The target is the pentacotripeptide-repeat region of a PRORP domain-containing protein from fabids.

Target sequence: MKGLIPSPQAYNPVLQSLFKRKRTTEAMRLFREMMEKGDPPDSITYKIVLRGLCNGGGPIGEAVDFAVEMMEKGYLPEFSSFSMLAEGLQALSMEDTLINLVDMVMEKANLSDSEVSMISGFLKIRKYQDALANLGSILNREKPRKSYWQR

Starting binder sequence: SRIEELIYLLKITEDEEVFLEILDEALEVLKEVEDPDEKLEYFAAIVDNYEKHEKKQAEKKAQ

Structure prediction before any mutation:
């Protein structure tokens, strides 16, 4: 009865299935219910939800708000999901929103002062694709890096 | 040097289309600067001239 509290290992596959089937409203309801009543969401949970919101064709503001929420909780978005969100913001001319999200990612990823200066500089001169490419290269540090400075 | 010449041109160019062409060339030539500290310093100078250019364009609009 009371001893069966769902864990992320149990509800993450359900969330993923709901998003895959375009049942976004139901997925978000489950997510919010698990935040209240289940074991706390983990980093994989947040990545599933953001990915689902980015792929779901719904309002971009929901995905933006969720990206902010997950970073405030200490979880970094997958770069593929973030990049998709960034492309949407550019297409909608929401450059101030894009800049704010990039700043949050840089802070949460603990980029060096020189890395922040480089990416911020590209943002200031409206080279958003160059900023995102360099951010993505930095976040994939486990592989040989192909940043703007290494080309 | 070529990068320094392009940065100077950014400083003195008022025409928007010409300015943006010089900007793109400066960013390409910047890739050839090998010293990371020097590269970052030149990049900061490029950004500074861009911001000054934008300010001048906004001031002209307000007149």
């Amino acid at each position: 009865m009371k001893g069966l509290i769902p864990s992320p290992q149990a509800y993450n596959p359900v969330l993923q299935s709901l998003f895959k089937r375009k049942r976004t409203t139901e997925a978000m309801r489950l997510f919010r219910e698990m935040m209240e009543k289940g074991d706390p969401p983990d980093s994989i949970t947040y990545k599933i939800v953001l990915r689902g919101l980015c792929n779901g064709g719904g309002p971009i503001g929901e995905a933006v708000d969720f990206a902010v929420e997950m970073m405030e909780k200490g979880y970094l978005p997958e770069f593929s999901s973030f990049s998709m969100l960034a492309e949407g913001l550019q297409a909608l001319s929401m450059e101030d929103t894009l800049i704010n999200l990039v700043d949050m990612v840089m802070e949460k990823a603990n980029l060096s002062d020189s890395e922040v200066s480089m990416i911020s500089g590209f943002l200031k001169i409206r080279k958003y694709q160059d900023a995102l490419a360099n951010l993505g290269s930095i976040l994939n540090r486990e592989k040989p890096r192909k940043s703007y400075w290494q080309r | 040097s070529r990068i320094e010449e392009l940065i100077y041109l950014l400083k003195i160019t008022e025409d928007e289309e010409v300015f943006l062409e010089i900007l793109d060339e400066a960013l390409e030539v910047l890739k050839e600067v090998e010293d990371p500290d020097e590269k970052l310093e030149y990049f900061a100078a490029i950004v500074d001239n861009y911001e000054k250019h934008e300010k001048k364009q906004a001031e002209k609009k307000a007149q």

All structures described here were computer models, and the effects on binding were predicted from those models rather than measured.

## Variant 1: positions 24, 43 and 50

The swaps D24->W/F43->L/Y50->A made the binder a much poorer predicted binder than the starting design. Originally, D24 in binder helix 2 formed a salt bridge with target K127. In helix 3, F43 rested against target M118, G121, F122 and W149, while Y50 lay against target K124 and I125 and hydrogen-bonded to R126.

The variant could not be placed reliably on the target. Tryptophan removed the charge needed for the salt bridge, leucine replaced a broad ring with a smaller branched group, and alanine left almost nothing of the tyrosine. Any of these could have mattered, and the starting sequence remained the working design.

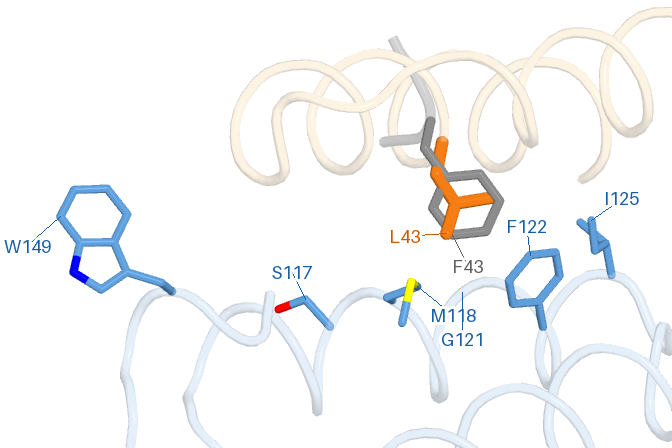
The F43->L swap is shown near target M118, G121, F122 and W149, with the old side chain in gray, the new one in orange and target residues in blue. Only one of the repeated predictions is pictured each time, with dashes for its possible hydrogen bonds; the description keeps to bonds found in a majority of the models.

## Variant 2: position 21

With E21->A, the design was expected to be a far weaker binder. E21, in binder helix 2, had no consistent contact with the target, yet the alanine variant yielded no dependable model of the complex. The contacts did not explain this result. An indirect effect of losing a negative charge was one possibility, and the working design kept its glutamate.

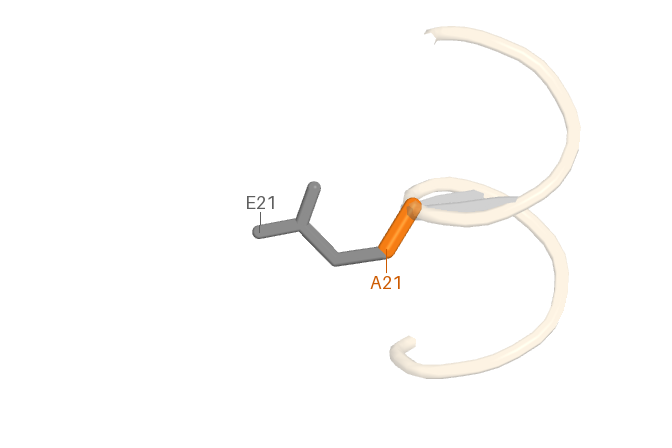
The E21->A swap is shown, with no target residue near enough to be drawn.

## Variant 3: position 36

Predicted binding was essentially unchanged by P36->G. Neither the proline nor the glycine at this position in binder helix 3 made lasting contact with the target. Proline restricts the backbone and glycine frees it, but that difference apparently mattered little here. The swap was not adopted.

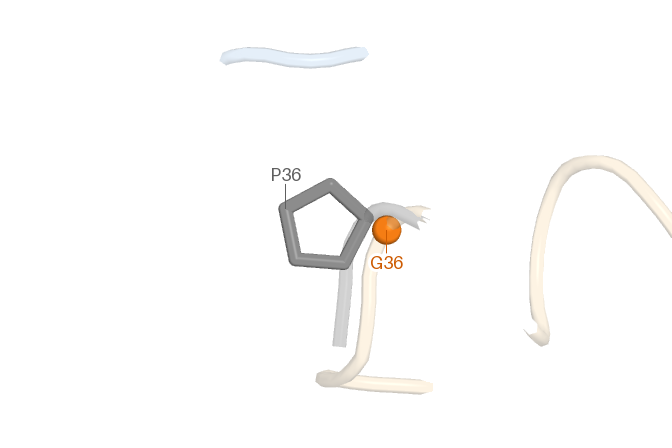
The P36->G swap is shown, with no target residue within drawing range.

## Variant 4: positions 30, 39 and 43

Combining L30->Q/K39->V/F43->R gave a much poorer predicted binder. In the working design, L30 in helix 2 only grazed target Y148 and W149. K39 in helix 3 leaned on W149, and F43 occupied the patch around target M118, G121 and F122.

No trustworthy arrangement of the complex emerged. Arginine may have been a poor fit, since it brought a charge to a largely nonpolar patch, and valine has less reach than lysine. The effects could not be separated, and all three swaps were dropped.

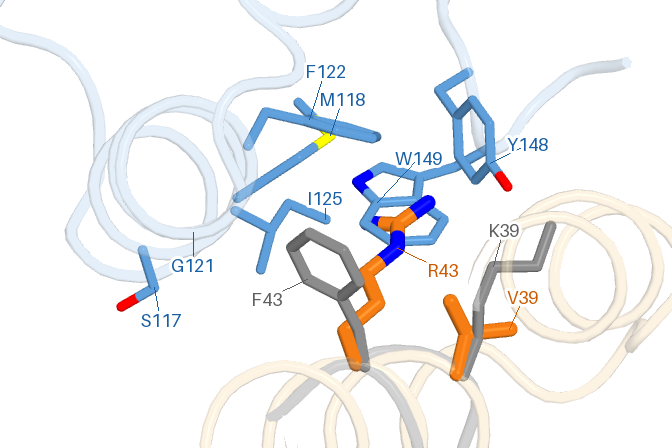
F43->R and K39->V are shown near target M118, F122, Y148 and W149, with the variant laid onto the earlier design's pose.

## Variant 5: positions 18, 30 and 31

The variant carrying V18->E/L30->N/K31->A was expected to be a much stronger binder. Where binder L30 had only brushed target Y148 and W149, N30 formed a hydrogen bond to Y148. Next to it in helix 2, A31 still lay against Y148, as K31 had, so that contact did not require a long side chain. Position 18, in the same helix, had no regular target contact as either valine or glutamate.

The new hydrogen bond offered one explanation. Adding a glutamate and removing a lysine also made the binder more negative, which may have suited a site containing target K124, R126 and K127. No swap was tested alone, so the gain belonged to the set, and all three entered the working design.

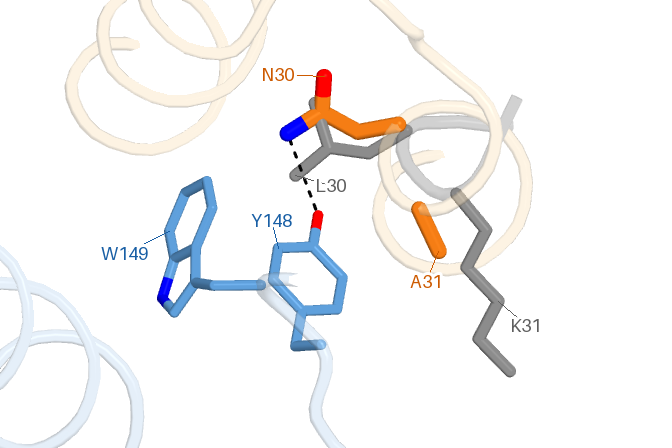
K31->A and L30->N are shown beside target Y148 and W149.

## Variant 6: position 39

K39->P left the design a far poorer predicted binder. In the updated working design, binder K39 lay against target Y148 and W149 and donated a hydrogen bond to the backbone of Y148. P39 kept no stable contact with the target.

Proline has neither the reach of lysine nor its terminal amino group, which probably accounted for the lost interactions. It also lacks a backbone amide hydrogen and may have disturbed helix 3. Lysine was retained.

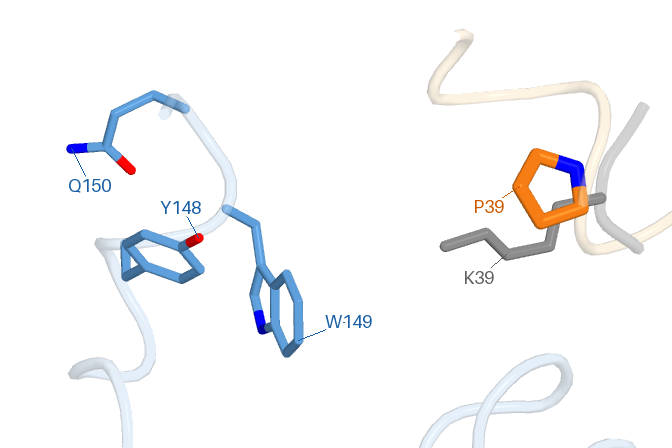
K39->P is shown with target Y148, W149 and Q150.

## Variant 7: position 43

After F43->I, the design was expected to be a much weaker binder. The ring of binder F43 had touched target M118, G121, F122, Y148 and W149, whereas isoleucine reached only M118 and F122. Elsewhere, binder A31 lost contact with target Y148, and binder K39 with target W149. New contacts between binder L23 and target K127, and between binder L40 and target S117, evidently did not compensate.

Both side chains are hydrophobic, so shape was the likelier issue. A glycine such as G121 leaves a shallow opening on a helix, which a flat ring may cover better than a branched chain. The swap was discarded.

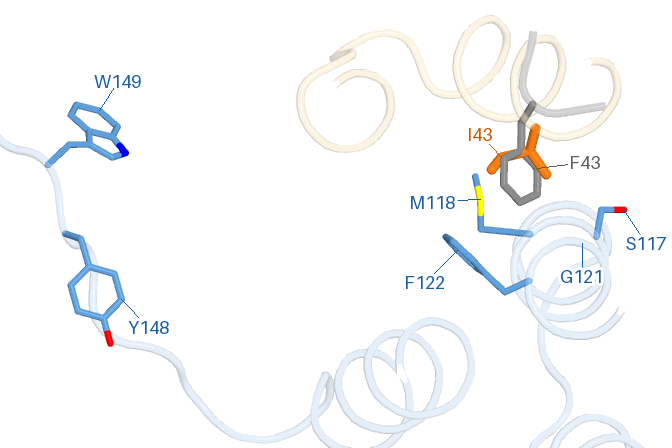
F43->I is shown among target M118, G121, F122, Y148 and W149.

## Variant 8: position 43

The swap F43->H produced a better predicted binder. Histidine preserved the contacts of phenylalanine with target M118, G121 and F122 and added a hydrogen bond to the M118 backbone, although it no longer reached Y148 or W149. Binder K39 and L40 both gained contact with M118, while A31 parted from target Y148 and K39 from target W149.

The isoleucine variant had given up those same contacts with Y148 and W149, so their loss did not by itself decide the outcome. Histidine probably suited the site because it combined a flat ring, still touching G121, with a nitrogen able to bond to the target backbone. H43 joined the working design.

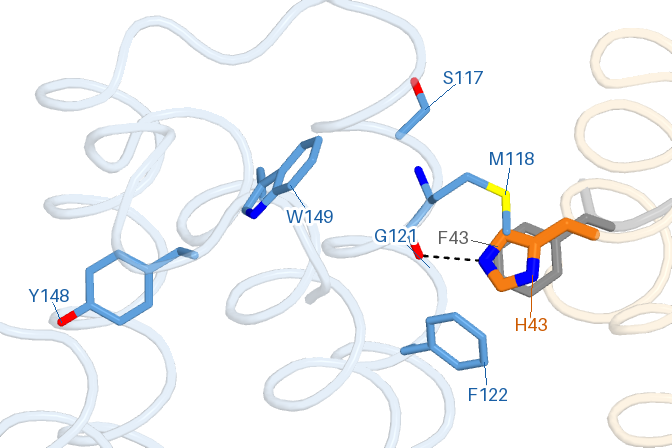
F43->H is shown with target S117, M118, G121, F122, Y148 and W149.

## Variant 9: positions 27, 47 and 51

A much poorer predicted binder resulted from L27->I/V47->Y/E51->R. Binder L27 in helix 2 had rested on target I125 and K127. In helix 3, V47 had fitted against target G121, K124 and I125, and E51 had lain just within reach of K124.

The variant had no well-defined position on the target. Tyrosine may have been too large for the space valine filled, arginine brought a positive charge near K124, and isoleucine moved a branch closer to the backbone. The cause remained unresolved, and the working design stood.

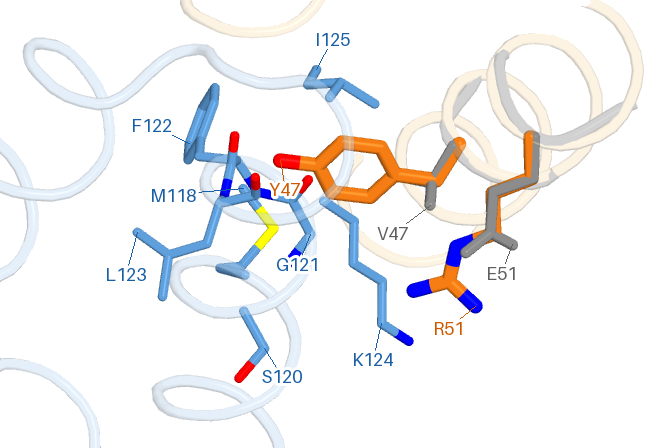
V47->Y and E51->R are shown near target G121, K124 and I125, with the variant superimposed on the earlier design's pose.

## Variant 10: positions 24, 39 and 50

With D24->R/K39->E/Y50->W, the design was expected to be a far weaker binder. Beforehand, binder D24 paired with target K127, K39 lay along target M118, and Y50 rested on target I125.

Modelling did not settle on a credible complex, so the new contacts were unknown. Arginine at 24 would have turned an attraction to K127 into a repulsion. Glutamate at 39 shortened the side chain and reversed its charge, while tryptophan at 50 demanded more room. None of the swaps was kept.

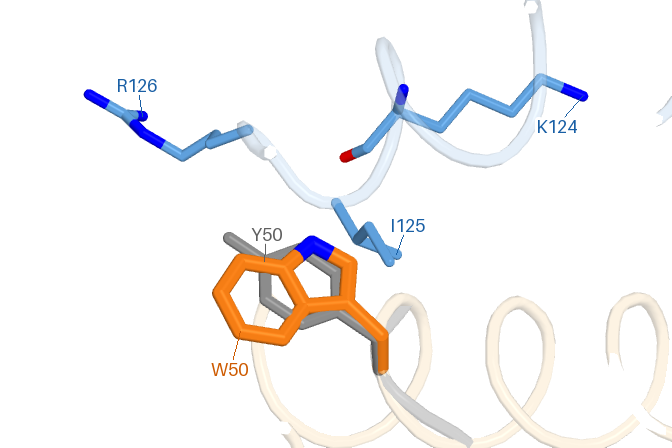
Y50->W is shown near target K124, I125 and R126, with the variant laid onto the earlier design's pose.

## Variant 11: positions 24, 27 and 40

The set D24->W/L27->I/L40->F made a much poorer predicted binder. Binder D24 and L27 had engaged target K127 in complementary ways, through a salt bridge and through close packing, with L27 also touching I125. Binder L40 in helix 3 had sat against target S114 and M118.

The placement of the variant was uncertain. It necessarily lacked the salt bridge, and phenylalanine may have crowded the surface beside M118. Although D24->W and L27->I had each appeared before, neither had been isolated, so neither could be singled out. The working design was unchanged.

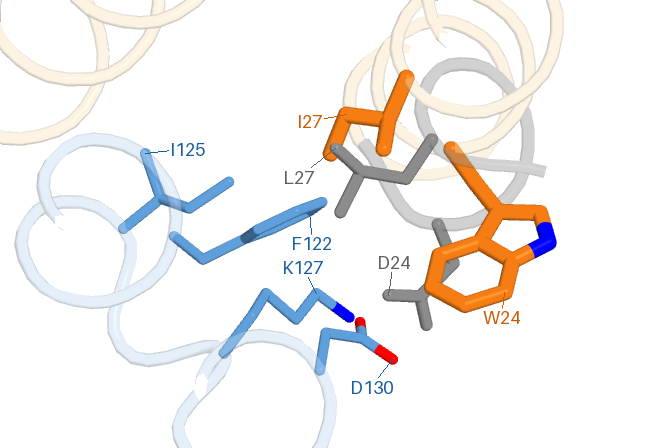
L27->I and D24->W are shown with target F122, I125, K127 and D130.

## Variant 12: positions 39, 47 and 50

Introducing K39->L/V47->Q/Y50->F gave a design expected to be a much weaker binder. All three positions lay along binder helix 3, where K39 had met target M118, V47 had met target G121, K124 and I125, and Y50 had also met I125.

No convincing bound structure was obtained. Leucine and phenylalanine preserved nonpolar surface but removed an amino group and a hydroxyl, respectively. Glutamine put a longer, polar side chain into the close fit of valine, a plausible but unproven cause. The variant was set aside.

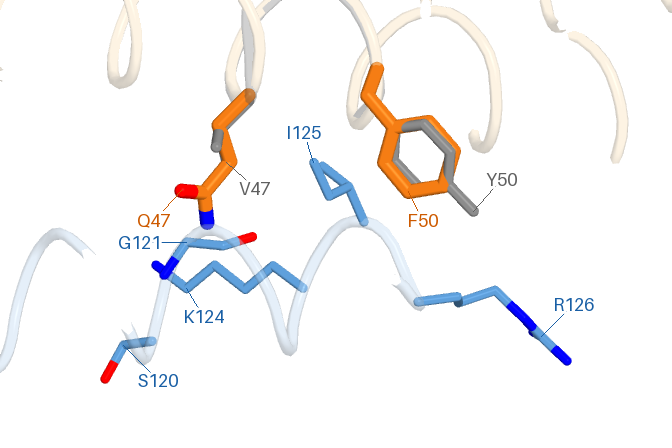
V47->Q and Y50->F are shown near target G121, K124, I125 and R126, with the variant placed on the earlier design's pose.

## Variant 13: positions 39, 50 and 51

The design became a far poorer predicted binder with K39->N/Y50->M/E51->Q. These swaps affected binder residues that had touched target M118, I125 and, only lightly, K124, in that order.

The model left the binder's position in doubt. Asparagine might have been too short to follow M118, methionine exchanged a rigid ring for a flexible chain, and glutamine removed a negative charge near K124. Several modest losses could have added up, or one could have dominated. The swaps were not carried forward.

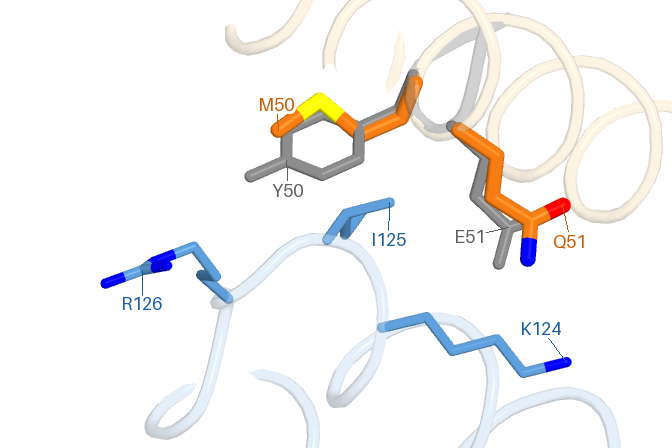
Y50->M and E51->Q are shown near target K124, I125 and R126, with the variant overlaid on the earlier design's pose.

## Variant 14: positions 43, 47 and 51

The combination H43->I/V47->Y/E51->W was expected to be a much weaker binder. Binder H43 and V47, a helical turn apart, had together covered the target surface from M118 to I125, with E51 at the margin near K124.

The complex could not be modelled with any assurance. Isoleucine could not supply the hydrogen bond to the M118 backbone, and it had already fared badly as a lone replacement for phenylalanine. The bulky rings at 47 and 51 may have added crowding. The working design kept all three of its residues.

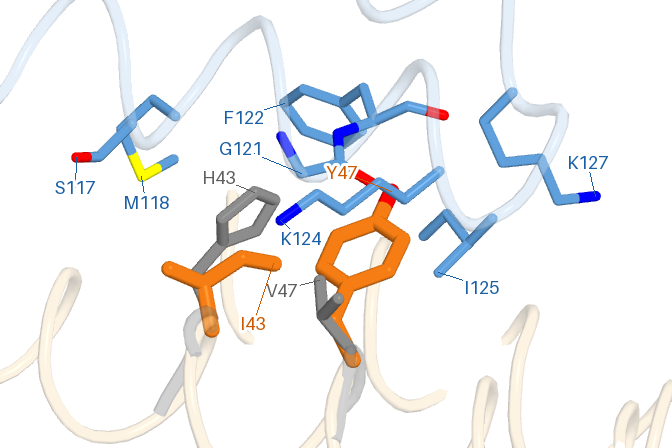
V47->Y and H43->I are shown near target M118, G121, F122, K124 and I125, with the variant laid onto the earlier design's pose.

## Variant 15: position 50

On its own, Y50->V gave a much poorer predicted binder. Valine still touched target I125, just as tyrosine had, so a change of partners did not explain the drop. The smaller side chain may simply have covered less of the target surface.

Phenylalanine and tryptophan had appeared here only alongside other swaps, leaving it open whether another ring could serve. Y50 stayed in the working design.

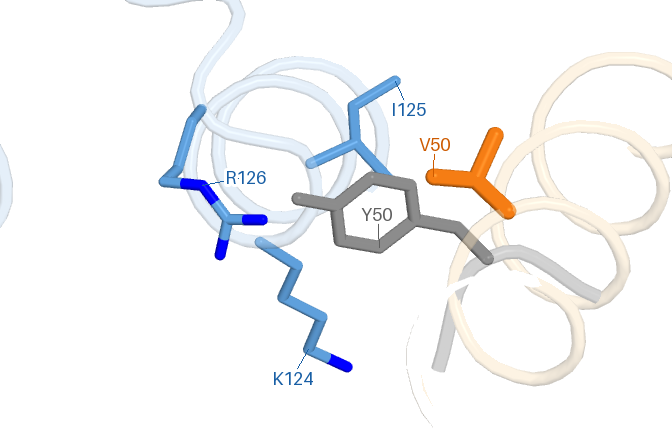
Y50->V is shown beside target K124, I125 and R126.

## Variant 16: position 23

With L23->Y, the design was expected to be a far weaker binder. L23, in binder helix 2, had made only glancing contact with target I125 and K127, and the tyrosine variant found no reliable placement. A light contact did not necessarily mean spare room: the larger, more polar side chain may have collided with the target or disturbed the packing of the binder's own helices. The swap was not adopted.

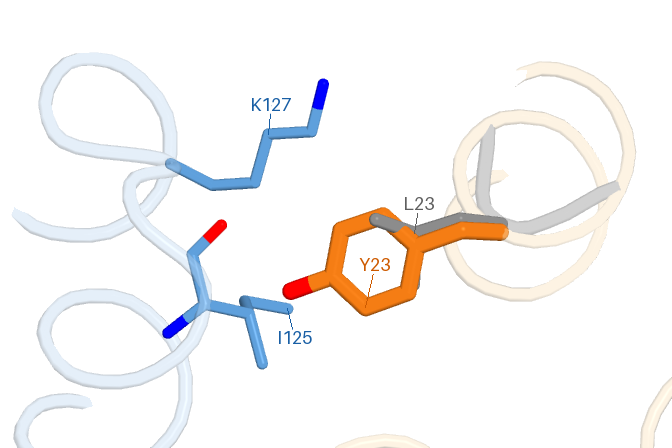
L23->Y is shown near target I125 and K127, with the variant superimposed on the earlier design's pose.

## What the predictions favored

The best design was variant 8, which carried V18->E/L30->N/K31->A/F43->H. It was expected to be a much stronger binder than the starting design, and its interface was modelled with confidence.

Final binder sequence: SRIEELIYLLKITEDEEEFLEILDEALEVNAEVEDPDEKLEYHAAIVDNYEKHEKKQAEKKAQ

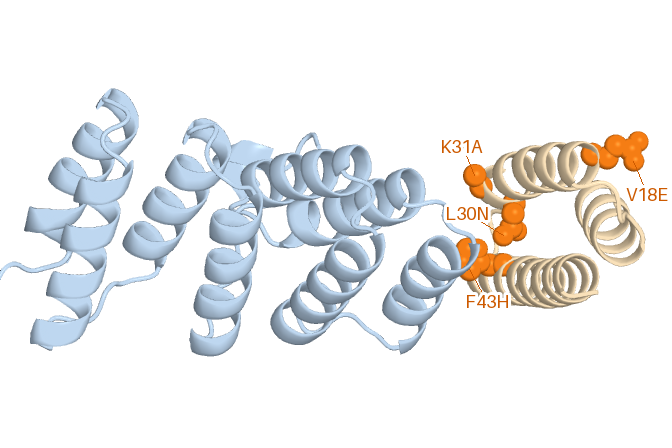
The whole final complex is shown with the target in pale blue, the binder in pale orange and the side chains that differ from the start as orange spheres.

The predictions favored a binder that laid helix 3 along the target's helical surface from S114 to I125. At binder position 43, they preferred a flat ring over target M118, G121 and F122, best of all a histidine bonded to the M118 backbone. Around it, the long K39 and the nonpolar L40 met M118, the compact V47 fitted against G121, K124 and I125, and the large Y50 rested on I125. From helix 2, L27 met target I125 and K127, and the acidic D24 paired with K127. The preferences at 24, 27, 40 and 47 were less certain, because those positions changed only in combinations. E18, N30 and A31 were favored as a group, although none was among the main contacts of the final model.

The clearest choices to avoid were isoleucine at 43, proline at 39, valine at 50, tyrosine at 23 and, for reasons the contacts did not reveal, alanine at 21. Combinations that put a larger side chain at 47, or removed the negative charge from 24 or 51, also consistently gave much poorer predicted binders.